Side-chain substitutions in an antibody Fv against a YdhG-like protein

The starting design is an antibody Fv, modelled with loops from both its heavy chain (HC) and light chain (LC) resting against a YdhG-like domain-containing protein from Lactobacillales. Every structure and outcome described here comes from computational prediction, and none has been measured.

The target sequence, which may be one domain of the protein: MTVITDYLATVPEAHRSYATEMYELLKKLLPKATERISYDMPSFWRGHTLVYFAAAKNHLGFYPTPQPIIAFEDDLKAYKTSKGAIQLPYDQPLPAELITKIVEFQKQRYQV

The starting design: VH: EVTLKESGPALVKPTQTLTLTCTFSGFSISKEFNSAGWIRQPPGKALEWLANIYLNDEKYYNPSLKNRLTISKDTSKNQVVLTMTNMDPVDTATYYCARARSPDDVVWGQGTMVTVSS VL: DIQMTQSPSSLSASVGDRVTITCLASEDLIIFLAWYQQKPGKAPKLLIYAIDILASGVPSRFSGSGSGTDYTLTISSLQPEDFATYYCQQHYSDARTFGGGTKVEIK

Numbering runs sequentially along each chain and follows no antibody scheme. On the heavy side, HC N34 and HC S35 hydrogen bond to the target loop residue D40, with HC A100 alongside. HC P103 lies against target Y39 and M41, while HC Y54 and HC L55 meet target I37 and D6, respectively. On the light side, LC R96 forms a salt bridge with target D40, and LC F32, LC A50 and LC H91 gather around target Y39. LC I31 reaches the strand residue Y63 of the target, and LC D52 hydrogen bonds to a target loop at S82 and K83.

Each round makes one substitution in the parent, meaning the best design so far, and is judged against it.

1. HC S102->N, in CDR-H3, is predicted to be advantageous. Serine only grazes target D40, A54, A55 and A56, whereas asparagine hydrogen bonds to target Y7 and the backbone of A55. Its longer side chain ends in an amide that both donates and accepts hydrogen bonds, and it probably reaches partners that serine cannot. Elsewhere, LC I31 picks up target P66. This variant becomes the parent.

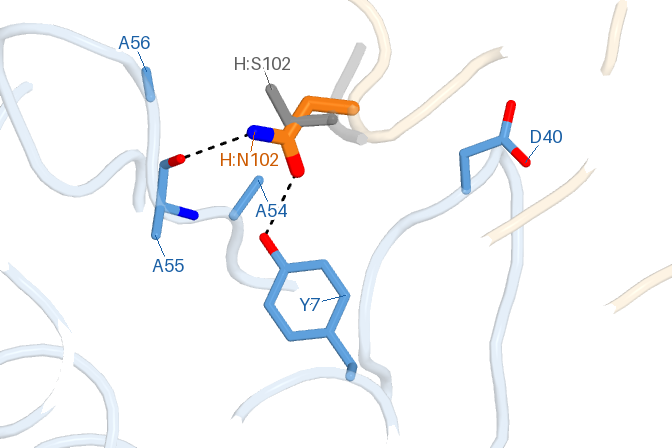
HC S102->N near target Y7, D40, A54 and A55, with the old side chain in gray, the new one in orange and target residues in blue. In every panel, a dashed line is a polar contact in that particular model; the text counts only contacts that most of the models share.

2. LC I31->P, in CDR-L1, scores about level with the parent. Proline keeps the contact with target Y63 but gives up P66. LC D52 settles against target S82, while HC L55 leaves target D6 and HC R101 loses its hydrogen bond to the backbone of target A55. A compact nonpolar ring seems an adequate stand-in in this setting, but isoleucine stays.

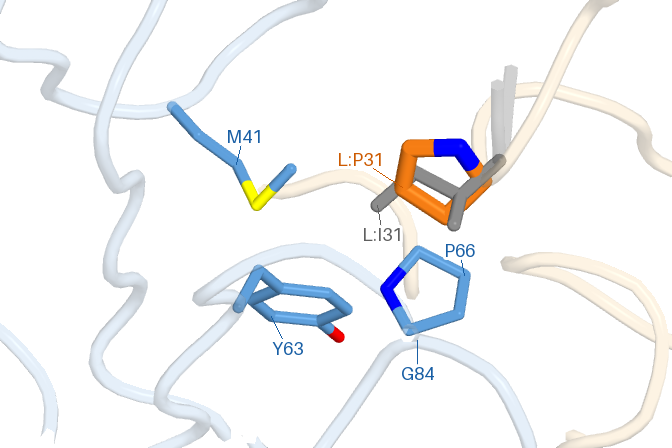
LC I31->P with target M41, Y63, P66 and G84.

3. LC I31->W is predicted to be tolerated, with no gain. The large indole retains target Y63 and P66 and adds Y52, T65 and G84. HC R101 now touches target T10, but the same heavy-chain contacts are lost as in round 2. Gains and losses may cancel, so broader contact at one position need not improve the whole interface. The parent is unchanged.

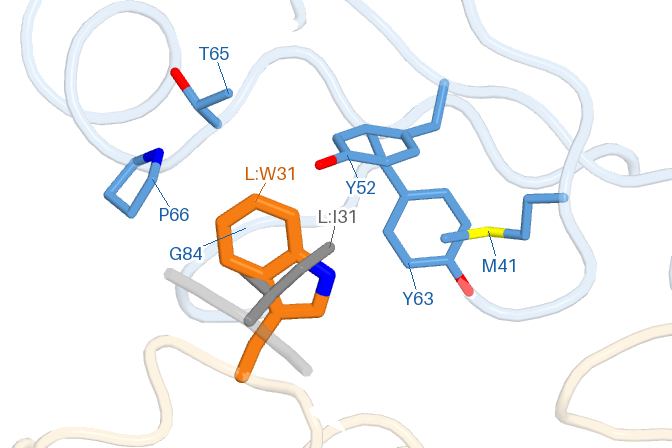
LC I31->W with target Y52, Y63, T65, P66 and G84.

4. LC I53->L, in CDR-L2, is expected to enhance affinity. Both isomers rest against target S82, so the contacts do not explain the gain. Leucine branches one carbon farther from the backbone and might fit this loop more comfortably, though that is conjecture. The substitution is carried forward.

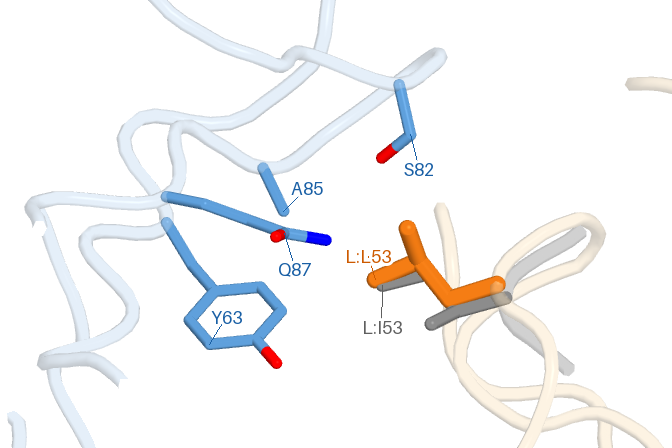
LC I53->L with target Y63, S82, A85 and Q87.

5. LC F32->A, in CDR-L1, scores far above the parent. Phenylalanine touches target Y39 and Y52, and alanine keeps only Y39. However, the neighbouring LC I31 now reaches both tyrosines, and HC R101 gains a hydrogen bond to the backbone of target T10. A reasonable inference is that the phenyl ring crowds this patch and its removal lets other residues seat better. Alanine joins the parent.

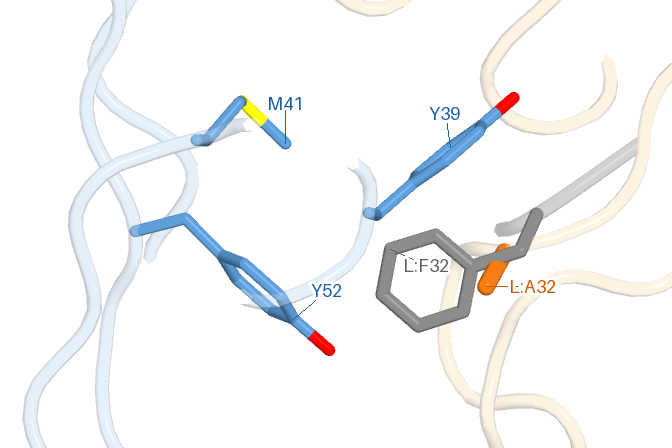
LC F32->A with target Y39, M41 and Y52.

6. LC L33->V, also in CDR-L1, is predicted to be neutral. Leucine makes only glancing contact with target Y39, while valine forms a backbone hydrogen bond to it. Such a bond does not use the valine side chain, and it brings no evident benefit here. Leucine is retained.

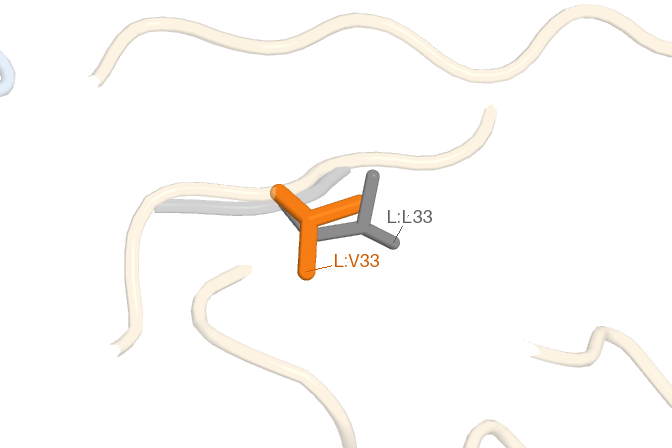
LC L33->V, with no target residue near enough to be drawn.

7. HC N102->D, in CDR-H3, is expected to reduce affinity. Aspartate preserves the hydrogen bond to target Y7 but loses the contact with A54 and the bond to the A55 backbone. LC I51 and LC D52 also lose their packing against target K83. The two side chains are similar in shape, so the likely cause is the missing amide donor, the cost of burying a charge near target D40, or both. The parent keeps asparagine.

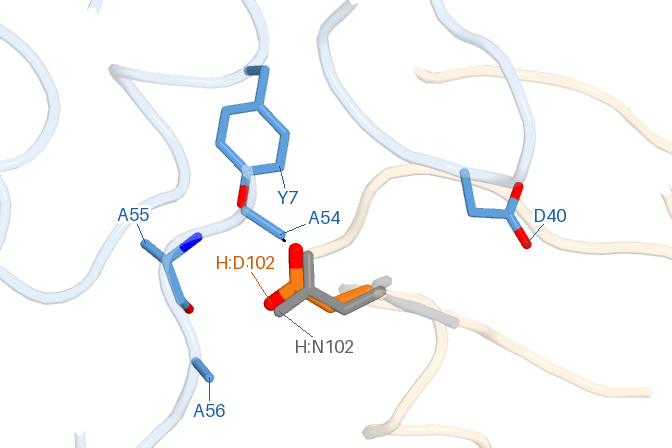
HC N102->D with target Y7, D40, A54 and A55.

8. LC I31->N, in CDR-L1, is predicted to be severely damaging. In the parent, isoleucine lies among target Y39, Y52 and Y63. The variant cannot be placed on the target with confidence, so its contacts are unknown. A polar amide is plausibly a poor replacement for a hydrocarbon against these aromatic rings. The substitution is dropped.

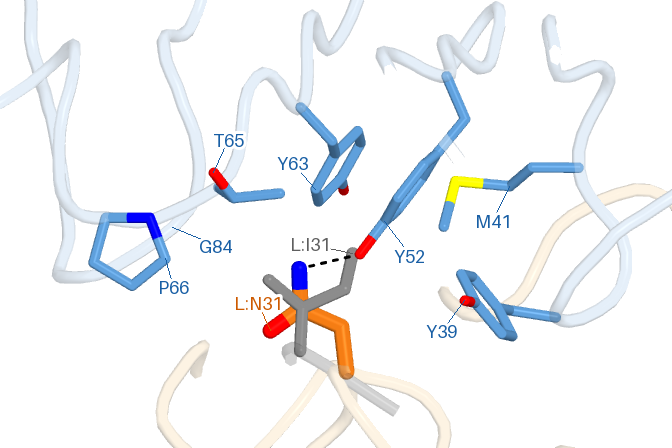
LC I31->N with target Y39, M41, Y52 and Y63.

9. LC Y92->D, in CDR-L3, scores about the same as the parent. Either residue merely brushes target Y52. When an aromatic ring can be exchanged for a small acid with so little effect, the position probably contributes little to the interface. Tyrosine remains.

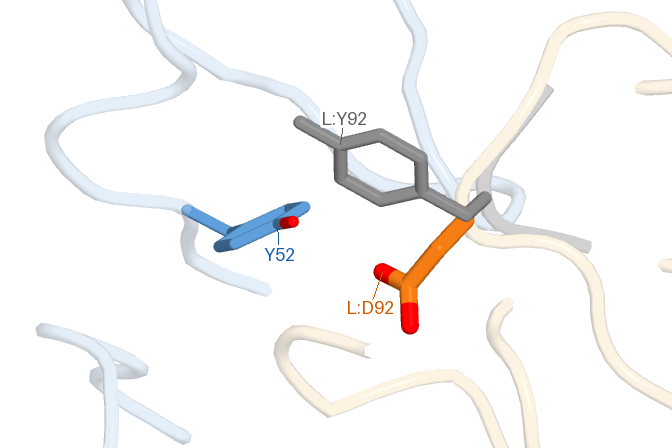
LC Y92->D with target Y52.

10. HC N34->V, in CDR-H1, scores above the parent. Asparagine hydrogen bonds to the backbone of target D40, whereas valine fits against D40 and the helix residue Y7. Meanwhile, HC N102 gains a main-chain hydrogen bond with the backbone of target D40. The trade seems to pay because it adds nonpolar contact while that backbone still has a partner. Valine is carried forward.

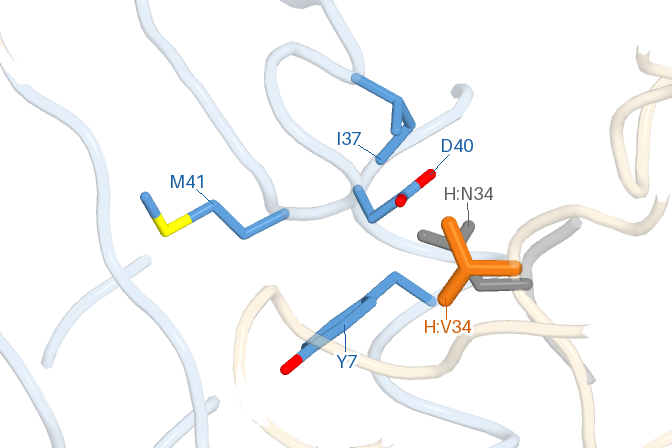
HC N34->V with target Y7, I37, D40 and M41.

11. HC K31->L, in CDR-H1, is predicted to be tolerated but no better. Lysine skims target A9 and T10, and leucine makes no lasting contact with the target, although HC L55 gains one with target Y7. A hydrophobic side chain apparently finds nothing to cover at this edge of the site. The parent stands.

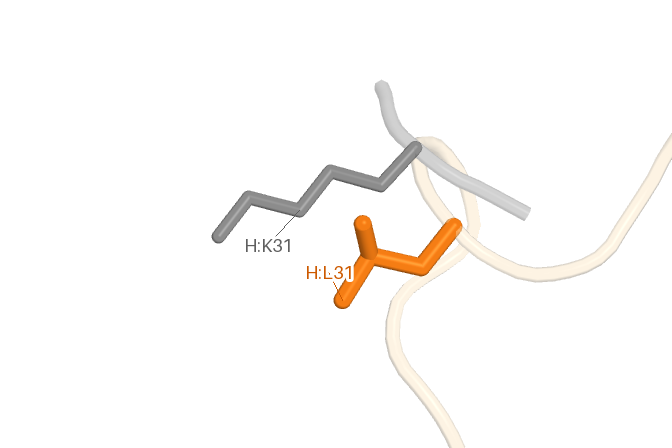
HC K31->L, with no target residue within drawing range.

12. HC S35->Y, in CDR-H1, is expected to reduce affinity sharply. Serine hydrogen bonds to target D40, while tyrosine only presses against it. HC Y54 and LC H91 form new hydrogen bonds to that aspartate, but HC A100 loses contact with it and HC N102 loses its main-chain bond. The bulky ring appears to rearrange a closely fitted site, at a cost the new bonds do not repay. Serine stays.

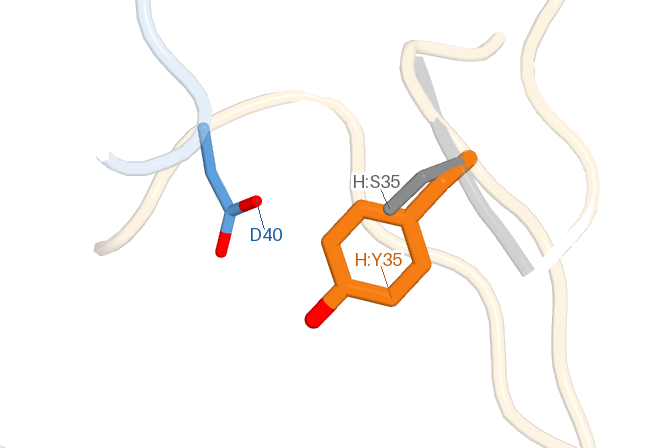
HC S35->Y with target D40.

13. HC Y54->W, in CDR-H2, scores on a par with the parent. Both rings lie against I37 on a target strand. HC L55 gains target Y7, and LC I31 loses target Y39. Either aromatic face seems sufficient to cover the target isoleucine, and tyrosine is kept.

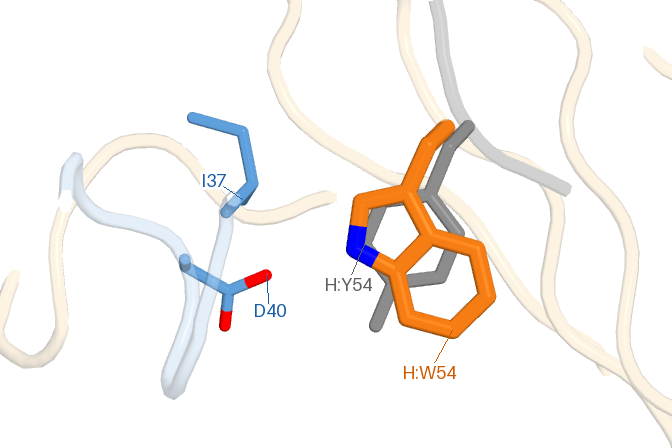
HC Y54->W with target I37 and D40.

14. LC I51->Y, in CDR-L2, is expected to leave affinity about unchanged. Isoleucine leans on target K83, whereas tyrosine makes only faint contact with target P66, K83 and G84. LC A50 gains target Y63 as LC I31 loses target Y39. Close packing at this position therefore looks dispensable. The substitution is not adopted.

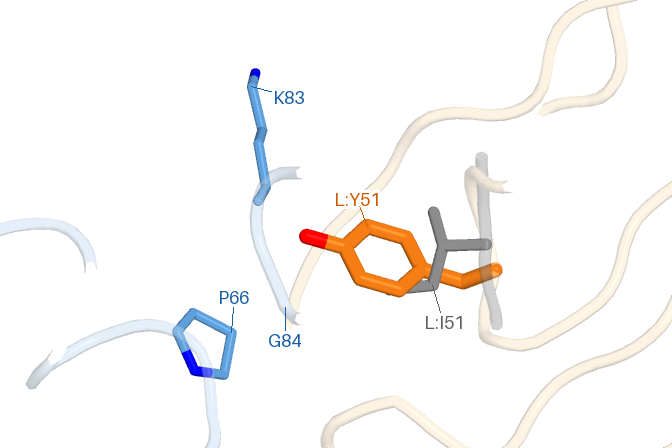
LC I51->Y with target P66, K83 and G84.

15. HC K31->T, in CDR-H1, is predicted to be neutral. Lysine's light touch on target A9 and T10 becomes a light touch on T10 alone. Together with round 11, this suggests that neither the length nor the charge of lysine matters much here. The parent is unchanged.

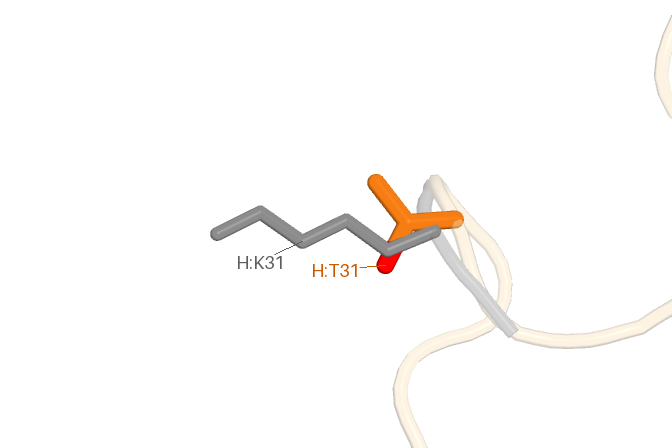
HC K31->T, with no target residue close enough to appear.

16. LC I31->W, in CDR-L1, scores far below the current parent. Tryptophan keeps target Y39, Y52 and Y63 and adds M41, T65 and P66, but HC N102 loses its main-chain bond with target D40 and its contact with target A54. The same substitution is tolerated in round 3, before LC L53, LC A32 and HC V34 are present. The refitted interface may have no room for an indole without displacing CDR-H3, though no variant isolates which change is responsible. Isoleucine is retained.

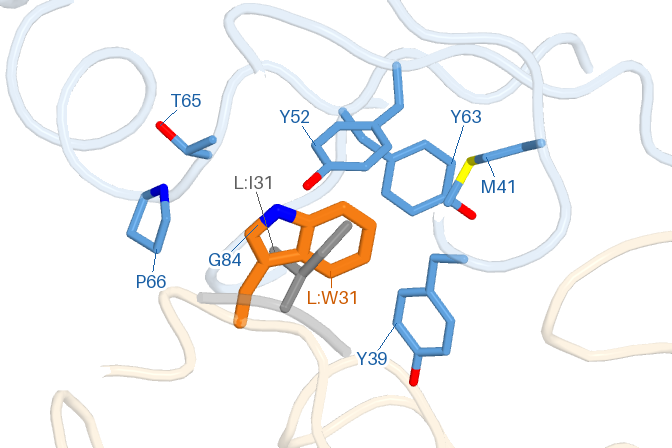
LC I31->W with target Y39, M41, Y52, Y63, T65 and P66.

17. HC A100->H, in CDR-H3, is predicted to be tolerated, without improvement. Both residues sit against target D40, and no other contact changes. There seems to be room for a ring on this side of the aspartate, but no reward for filling it. Alanine stays.

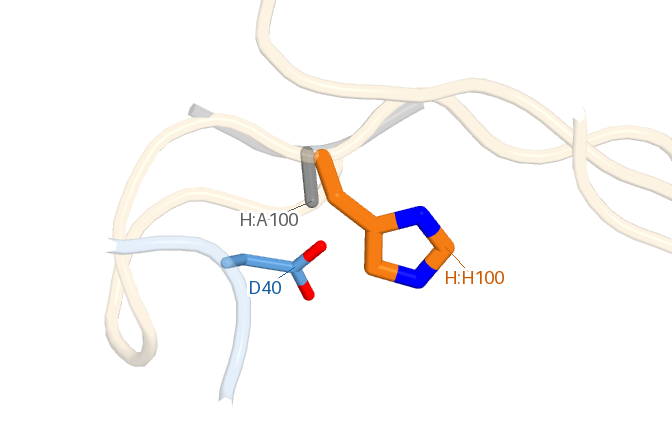
HC A100->H with target D40.

The best design overall is the parent established in round 10, which carries HC N34->V, HC S102->N, LC F32->A and LC I53->L. It scores far above the starting design, and its interface is predicted with confidence.

Its sequence: VH: EVTLKESGPALVKPTQTLTLTCTFSGFSISKEFVSAGWIRQPPGKALEWLANIYLNDEKYYNPSLKNRLTISKDTSKNQVVLTMTNMDPVDTATYYCARARNPDDVVWGQGTMVTVSS VL: DIQMTQSPSSLSASVGDRVTITCLASEDLIIALAWYQQKPGKAPKLLIYAIDLLASGVPSRFSGSGSGTDYTLTISSLQPEDFATYYCQQHYSDARTFGGGTKVEIK

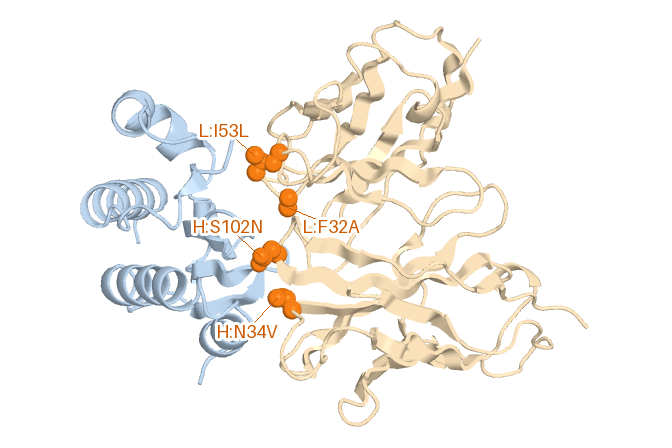
The whole final complex, with the target in pale blue, the binder in pale orange and the side chains that differ from the start as orange spheres.

The predictions favor a binder organized around target Y39 and D40, with a closely fitted polar network at the aspartate. HC S35 supplies a hydrogen bond to it and LC R96 a salt bridge, although the arginine is never varied. At HC 102, asparagine is preferred to serine or aspartate, linking target Y7 with the backbones of D40 and A55. At HC 34, the small hydrophobic valine is preferred to asparagine against target Y7 and D40.

At the aromatic patch of target Y39, Y52 and Y63, the predictions favor a medium-sized nonpolar side chain at LC 31 beside a small one at LC 32, here isoleucine and alanine. Near target S82 they prefer leucine at LC 53, for reasons the contacts leave open. HC 31, HC 54, HC 100, LC 33, LC 51 and LC 92 accept the alternatives tried without benefit.

The choices expected to reduce affinity are a bulky ring at HC 35 or LC 32, an acid at HC 102, and a polar amide at LC 31, where tryptophan is also disfavored once the other preferred residues are in place. On this surface, the predictions reward side chains that fit their own patch while leaving the rest of the interface room to make its contacts.